Redesigning a nanobody against glutathione S-transferase

The target is a glutathione S-transferase from Actinomycetes: MTTILHLALPEDWEAARATGTYTASTRGATIAQQGFMHASYDADQALRVHAFAYAGRPDVVITELDVGALAAAGLTVRAEPGDPSDPESERFPHVYGGDVPIALMSVRPGGLEALRAGLVPGPDADPLP

The starting nanobody, numbered sequentially along its chain, is: QVKLEESGGGLVQAGGSLRLSCAASGRTSSISIMGWFRQTPGKERELVAAIVRSDGDTHYADSVKGRFTISRDNAKSTVYLQMNSLKPEDTAVYYCAAHTGGYWTNYWGPGTQVTVSS

The predicted pose of the binder on its target:
């Protein structure tokens, strides 16, 4: 079973609950504008995304998506460079195929605080550069 | 792509003030958030202050709240960090940073040294 994580602003999540469909990609960009939904492979990658891109938003909603369930619904996950101008940059999962039905997104309880608590403490945790 | 260039660093006595500037050029419309990080030798870069492009909302590290103010000038595509009541522990290289929507790549300036003497 392969899952990926997506950080959702509460206002975007609430809007998606009202319509059944999630439309945001990253802070400041929609799936329609970007062509995909940006996601993270694991908690460490998601926390590095949060540290600057979502600075000041400890209230993000942590969502999980099953790659197989996405594929069954016609949405594909591609591993792509975070910087498209640098093919050697860190790769992230990008969800292609349009806006995401919220039925494919599960809320991880406890939000950002629980996500941080699930990491094993140690010197090998990578901070933002 | 986005290019960032800092200015305004220097040497100042404790209790003094400095104002840092960061001019952004290139595809600046894709920037979702800008901010300032600082780094002392042997330590990780830490976020000092950030400003959200869309609504101007600001965020500060606890260590600088009440002393530092981030602001922007839309006409100049420039952000500022007003640094008041400076302490020797504020000594660091200060980096301007920008995050573009849809990408996990922060753009960084070359950094500017701030040195606060006791």
């Amino acid at each position: 079973m392969t899952t990926i994580l997506h950080l959702a602003l509460p206002e975007d999540w609430e809007a998606a609950r009202a319509t059944g469909t999630y439309t945001a990609s990253t802070r400041g960009a929609t799936i329609a504008q970007q062509g995909f939904m940006h996601a993270s492979y694991d908690a460490d990658q998601a926390l590095r995304v949060h540290a600057f891109a979502y600075a000041g938003r400890p209230d993000v909603v942590i969502t999980e998506l099953d790659v197989g369930a996405l594929a069954a619904a016609g949405l594909t996950v591609r591993a792509e460079p975070g910087d498209p101008s640098d093919p050697e940059s860190e790769r992230f999962p990008h969800v292609y195929g349009g806006d995401v039905p919220i039925a494919l997104m599960s809320v991880r309880p406890g939000g950002l605080e629980a996500l941080r608590a699930g990491l094993v403490p140690g010197p090998d945790a990578d901070p933002l550069p | 792509q986005v290019k960032l260039e800092e200015s305004g660093g220097g040497l100042v006595q404790a209790g003094g003030s400095l104002r840092l500037s960061c001019a952004a050029s290139g595809r600046t419309s894709s920037i979702s958030i800008m901010g300032w990080f600082r780094q002392t030798p042997g330590k990780e870069r830490e976020l000092v202050a950030a400003i959200v492009r869309s609504d101007g909302d600001t965020h500060y590290a606890d260590s600088v709240k009440g002393r530092f103010t981030i602001s922007r000038d839309n006409a100049k595509s420039t952000v500022y960090l007003q640094m008041n009541s400076l302490k020797p522990e504020d000594t660091a290289v200060y980096y301007c940073a920008a995050h573009t929507g849809g990408y996990w790549t922060n753009y960084w300036g070359p950094g500017t040294q701030v040195t606060v003497s006791s």

Nothing here is measured; every structure and outcome is a computed prediction.

Do S32N in CDR1 and G102D in CDR3 strengthen the binder's hold on the target? Prediction: no, binding stays about the same, and the starting design remains the incumbent. Binder N32 hydrogen-bonds to the backbone of target R27, which serine only grazed. Position 102 loses its backbone hydrogen bond to target T26, while binder G101 gains one to target Q34. Gains and losses may cancel.

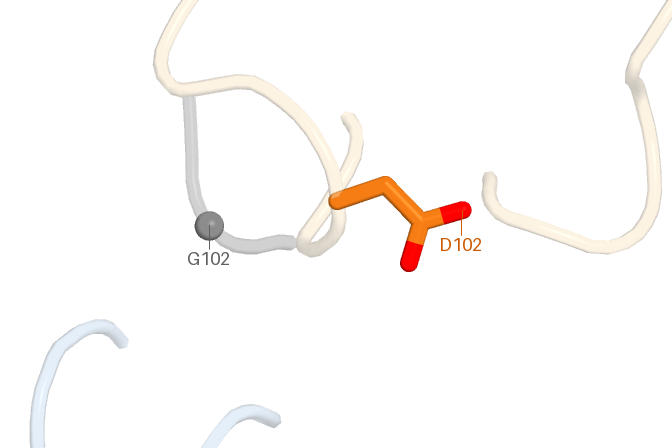
G102D, with the old binder laid onto the new pose and no target residue near enough to draw; close-ups show old side chains in gray, new ones in orange and target residues in blue. Throughout, dashed lines are the polar contacts of just the one model drawn; some don't hold up in repeat predictions, and the text doesn't count them.

Would A97K in CDR3 tighten or loosen the grip? Prediction: loosen it. Binder A97 rests against target F52, and the lysine variant cannot be placed reliably. A long, charged side chain probably fits poorly beside that ring.

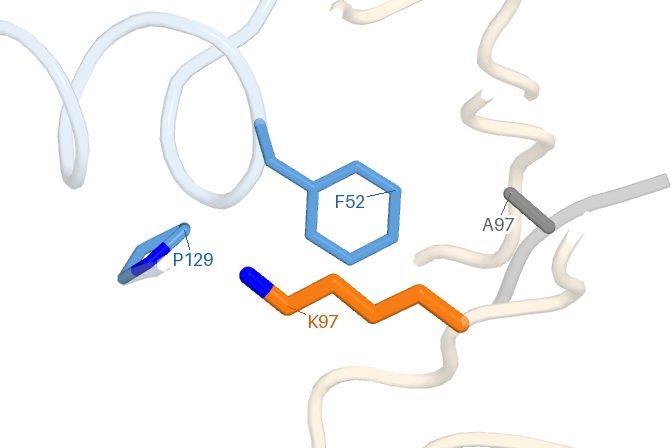
A97K with target F52 and P129.

Is the variant with S32F in CDR1 and W104E in CDR3 an improvement on the incumbent? Prediction: yes, and it takes over. Binder F32 lies against target R27 and G28. Binder W104 touched target H38, V49, A53 and F92; glutamate keeps all but A53, hydrogen-bonds to target H38 and H94, and pairs backbones with target G82. A carboxylate plausibly suits these histidines, but neither mutation is tested alone.

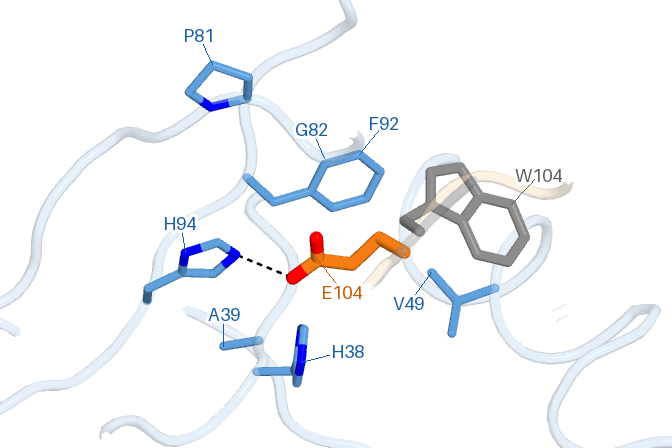
W104E with target H38, V49, G82, F92 and H94.

Does F32D in CDR1 improve complementarity at the interface? Prediction: no, binding worsens. The binder's ring covered target R27 and G28, whereas aspartate only brushes R27 and forms no salt bridge. Covering this loop seems to matter more than offering an opposite charge.

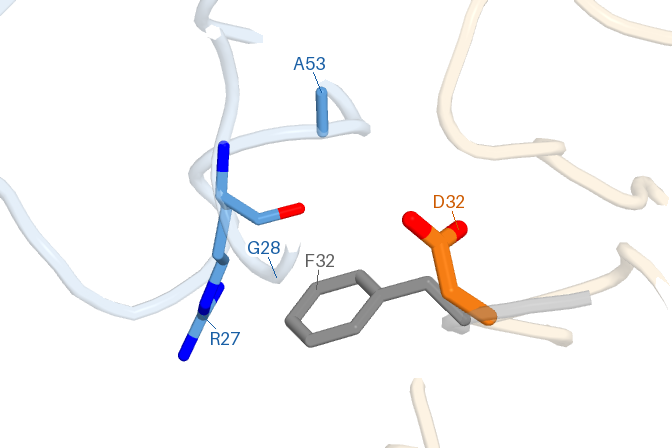
F32D with target R27, G28 and A53.

Does F32L strengthen the hold? Prediction: no, binding stays roughly where it is, so F32 remains. Leucine keeps target G28 but gives up R27, which now forms a salt bridge with binder D57. Binder T105 loses contact with target G82. Another sizeable nonpolar side chain can apparently stand in for the ring.

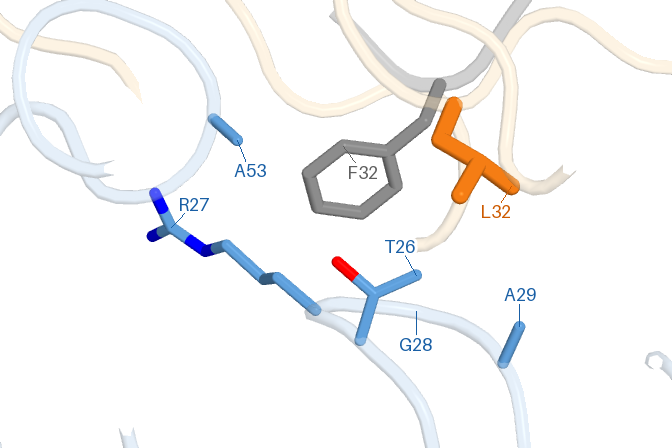
F32L with target T26, R27, G28 and A29.

Would H99Y in CDR3 tighten or loosen the grip? Prediction: loosen it. Like histidine, tyrosine touches target F52 and A53, and it adds hydrogen bonds to target T26 and the R27 backbone. However, binder H59 loses target A55, and binder E104 no longer nestles against target H94. The larger ring may push neighbouring contacts out of place.

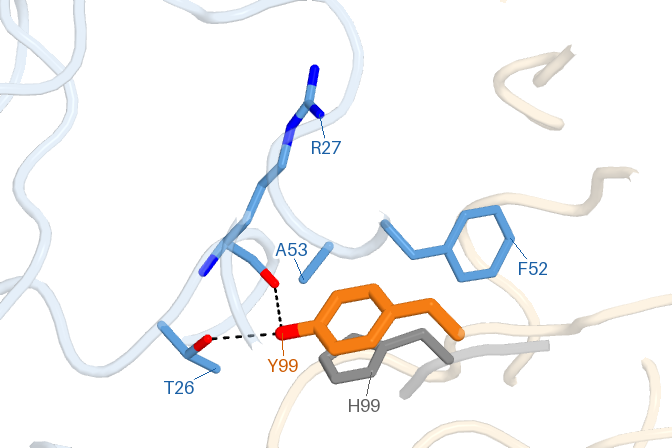
H99Y with target T26, R27, F52 and A53.

Is the CDR1 variant I33R an improvement on the incumbent? Prediction: no, a large step backward. Binder I33 sits against target F52, and arginine leaves no trustworthy model of the complex. Its length and charge probably suit this nonpolar spot badly.

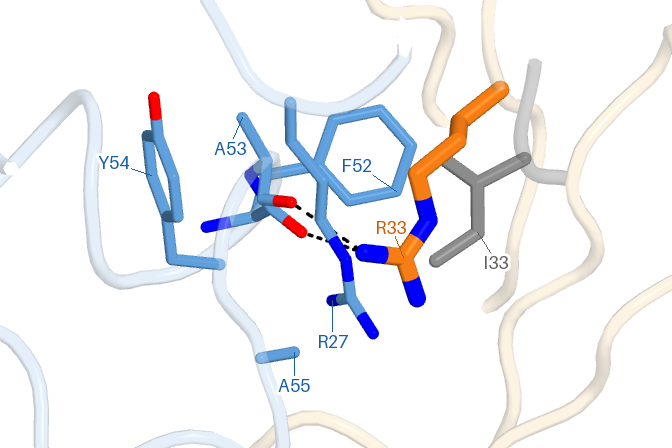
I33R with target R27, F52, A53 and A55.

Does G101K in CDR3 improve complementarity? Prediction: yes, binding improves, and this variant becomes the incumbent. Glycine skimmed target T26, R27, A29 and Q34, while lysine only skims G28. These contacts do not explain the gain, though replacing a flexible glycine might steady the binder's loop.

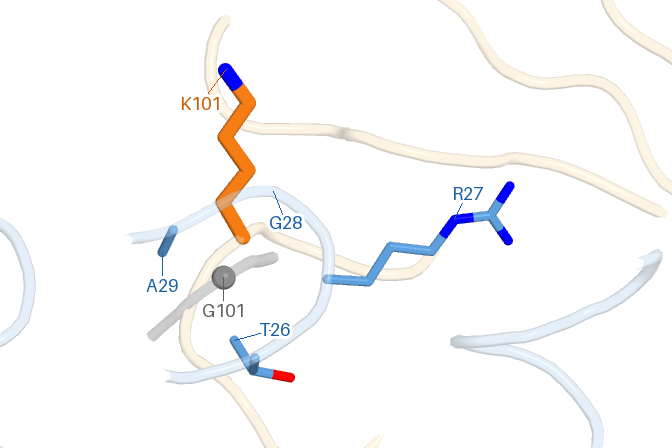
G101K with target T26, R27, G28 and A29.

Does I33H in CDR1 strengthen the hold? Prediction: no, binding gets much weaker. Histidine keeps the contact with target F52, hydrogen-bonds to its backbone and reaches target A53. The extra contacts do not account for the loss; a flat, polar ring may replace isoleucine's branched hydrocarbon poorly.

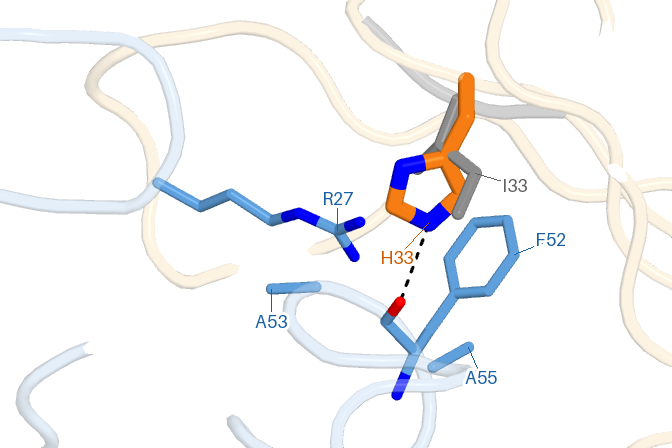
I33H with target R27, F52, A53 and A55.

Would I33Y in CDR1 with G102N in CDR3 tighten or loosen the grip? Prediction: loosen it greatly. In the incumbent, binder I33 meets target F52, and the backbone of binder G102 hydrogen-bonds to target H38. Neither replacement can be positioned with confidence. The earlier results at 33 make tyrosine a suspect, but either mutation could contribute.

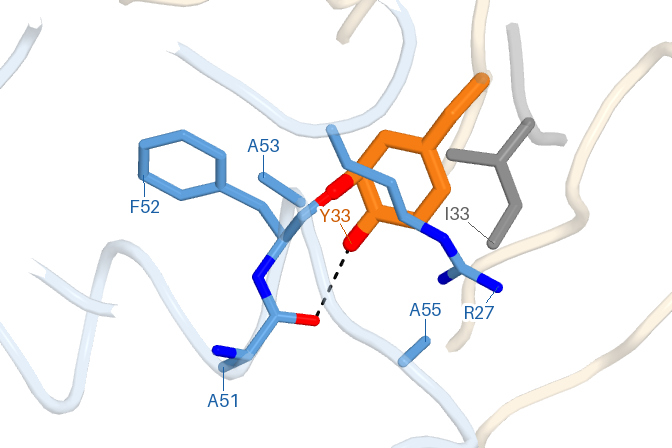
I33Y with target R27, A51, F52 and A53.

Is the CDR3 variant with A98T and N106Y an improvement on the incumbent? Prediction: no, it falls far behind. Binder position 98 only grazes target F52 before and after. Binder Y106 touches F52 as asparagine did, and adds hydrogen bonds to the backbone of target R48 and V49. Crowding is possible, but the contacts neither explain the drop nor single out one mutation.

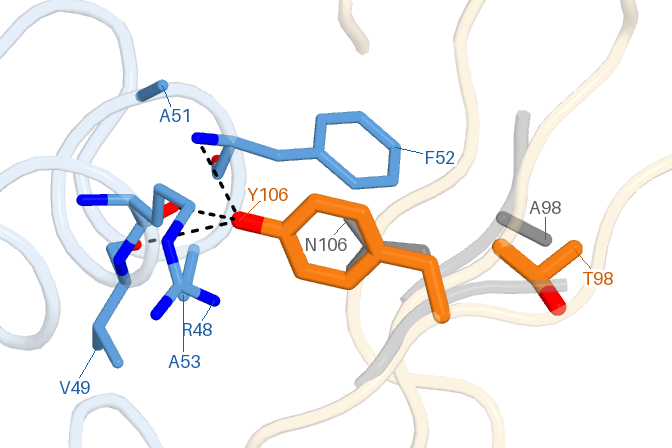
N106Y and A98T with target R48, V49, F52 and A53.

Does I33F in CDR1 improve complementarity? Prediction: no, binding worsens sharply. Isoleucine's contact with target F52 gives way to a complex too uncertain to interpret. Since phenylalanine is also nonpolar, shape probably matters here too.

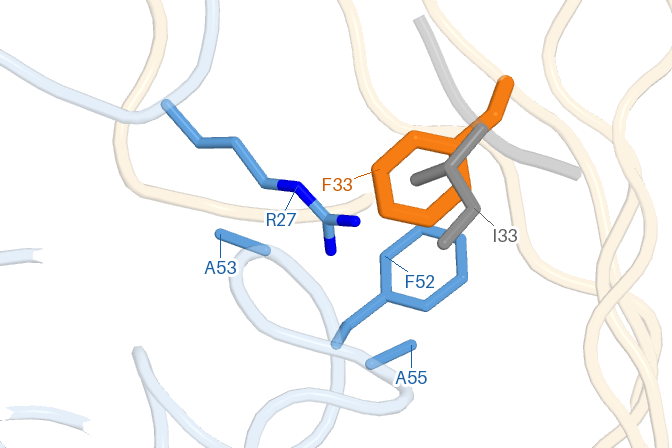
I33F with target R27, F52, A53 and A55.

Does I33T strengthen the hold? Prediction: no, binding is far weaker. Threonine branches like isoleucine and still touches target F52, but it is smaller and more polar. Together, the variants at 33 suggest a need for both isoleucine's shape and its hydrophobicity.

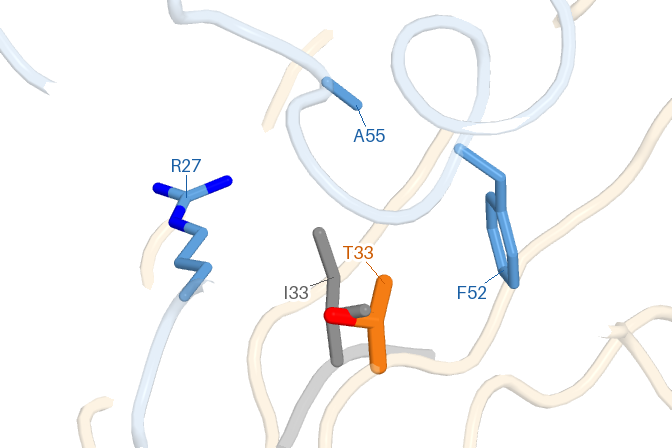
I33T with target R27, F52 and A55.

Would A50E in CDR2 with K101L in CDR3 tighten or loosen the grip? Prediction: loosen it by a wide margin. Binder A50 lightly touched target F52 and A55; glutamate instead forms a salt bridge with target R27 and a hydrogen bond to the G56 backbone. Binder L101 brushes target A29 and Q34 rather than G28. Binder L47 shifts from target F52 to A55, binder H59 loses A55, and binder G102 loses its bond to target H38. This rearrangement may outweigh the salt bridge, though the two mutations cannot be separated.

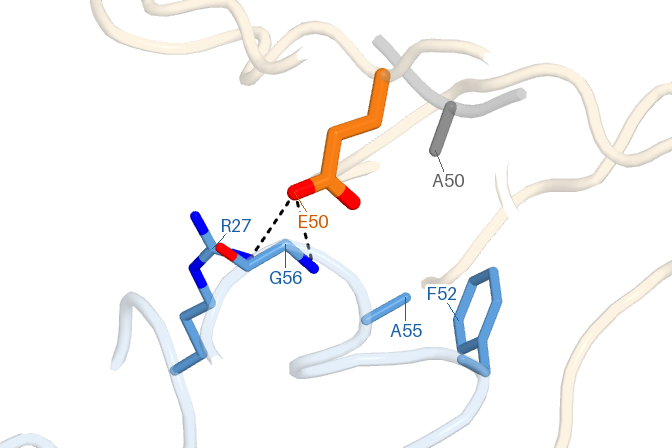
A50E with target R27, F52, A55 and G56.

Is the CDR3 variant H99L an improvement on the incumbent? Prediction: yes, and it is carried forward. Leucine keeps histidine's contacts with target F52 and A53. Binder K101 now hydrogen-bonds to the backbone of target G28, and binder T105 pairs backbones with target G82. A nonpolar side chain smaller than tyrosine may suit this helix surface and let CDR3 settle.

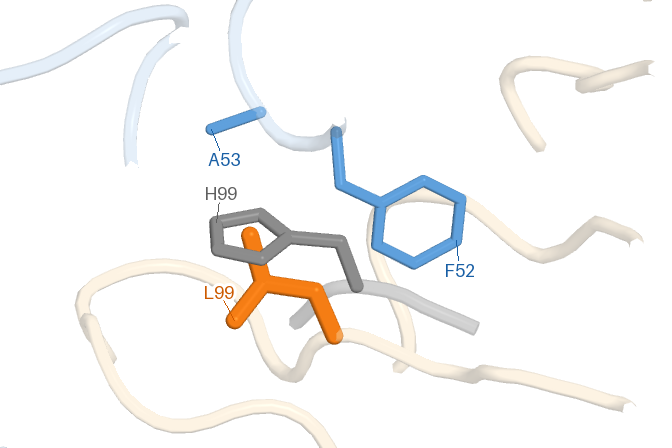
H99L with target F52 and A53.

Does Y103F in CDR3 improve complementarity? Prediction: no, binding worsens. Both rings lie against target D83 and P84, and binder K101 moves into fuller contact with target G28. The contacts offer no reason for the loss, although tyrosine's hydroxyl may be more comfortable beside this partly polar loop.

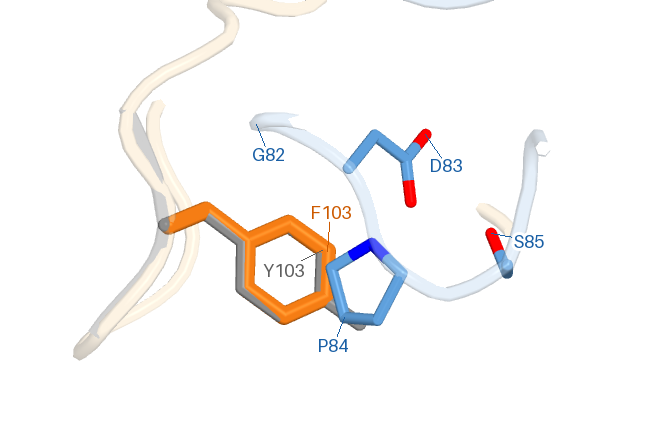
Y103F with target G82, D83, P84 and S85.

The best design carries S32F, H99L, G101K and W104E. It is predicted to bind far better than the start, with a confidently modelled interface: QVKLEESGGGLVQAGGSLRLSCAASGRTSSIFIMGWFRQTPGKERELVAAIVRSDGDTHYADSVKGRFTISRDNAKSTVYLQMNSLKPEDTAVYYCAALTKGYETNYWGPGTQVTVSS

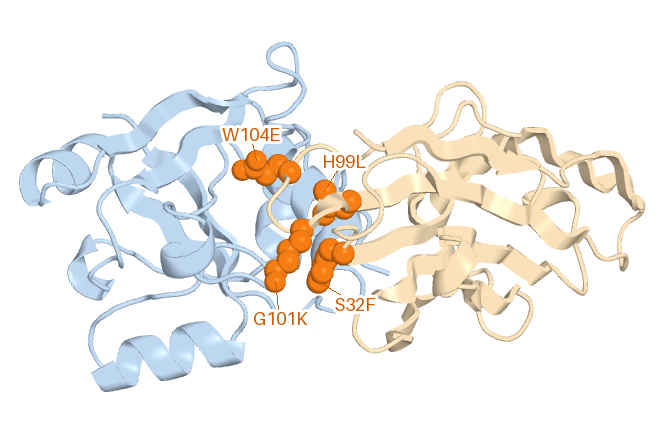
The final complex, with the target in pale blue, the binder in pale orange and side chains that differ from the start as orange spheres.

The predictions favor a close, largely nonpolar fit around target F52, supplied by binder I33, F37, L47, A97 and L99, with N106 alongside and H59 against nearby target A55 and G56. They favor isoleucine at 33 over every alternative tried, a small alanine over lysine at 97, and leucine over histidine or tyrosine at 99.

Beside target R27 and G28, they favor phenylalanine or leucine over aspartate at binder position 32, and lysine over glycine at 101. The preferred design presents E104 to target H38 and H94, although that mutation's separate contribution is unknown. It keeps G102 bonded to target H38, with Y103, T105 and Y107 along the target loop from G82 to P84.

The predictions discourage adding charge or large rings around target F52, and removing the hydroxyl of binder Y103. They also warn against judging a mutation by a new hydrogen bond or salt bridge alone, since such gains can come at the expense of the surrounding fit.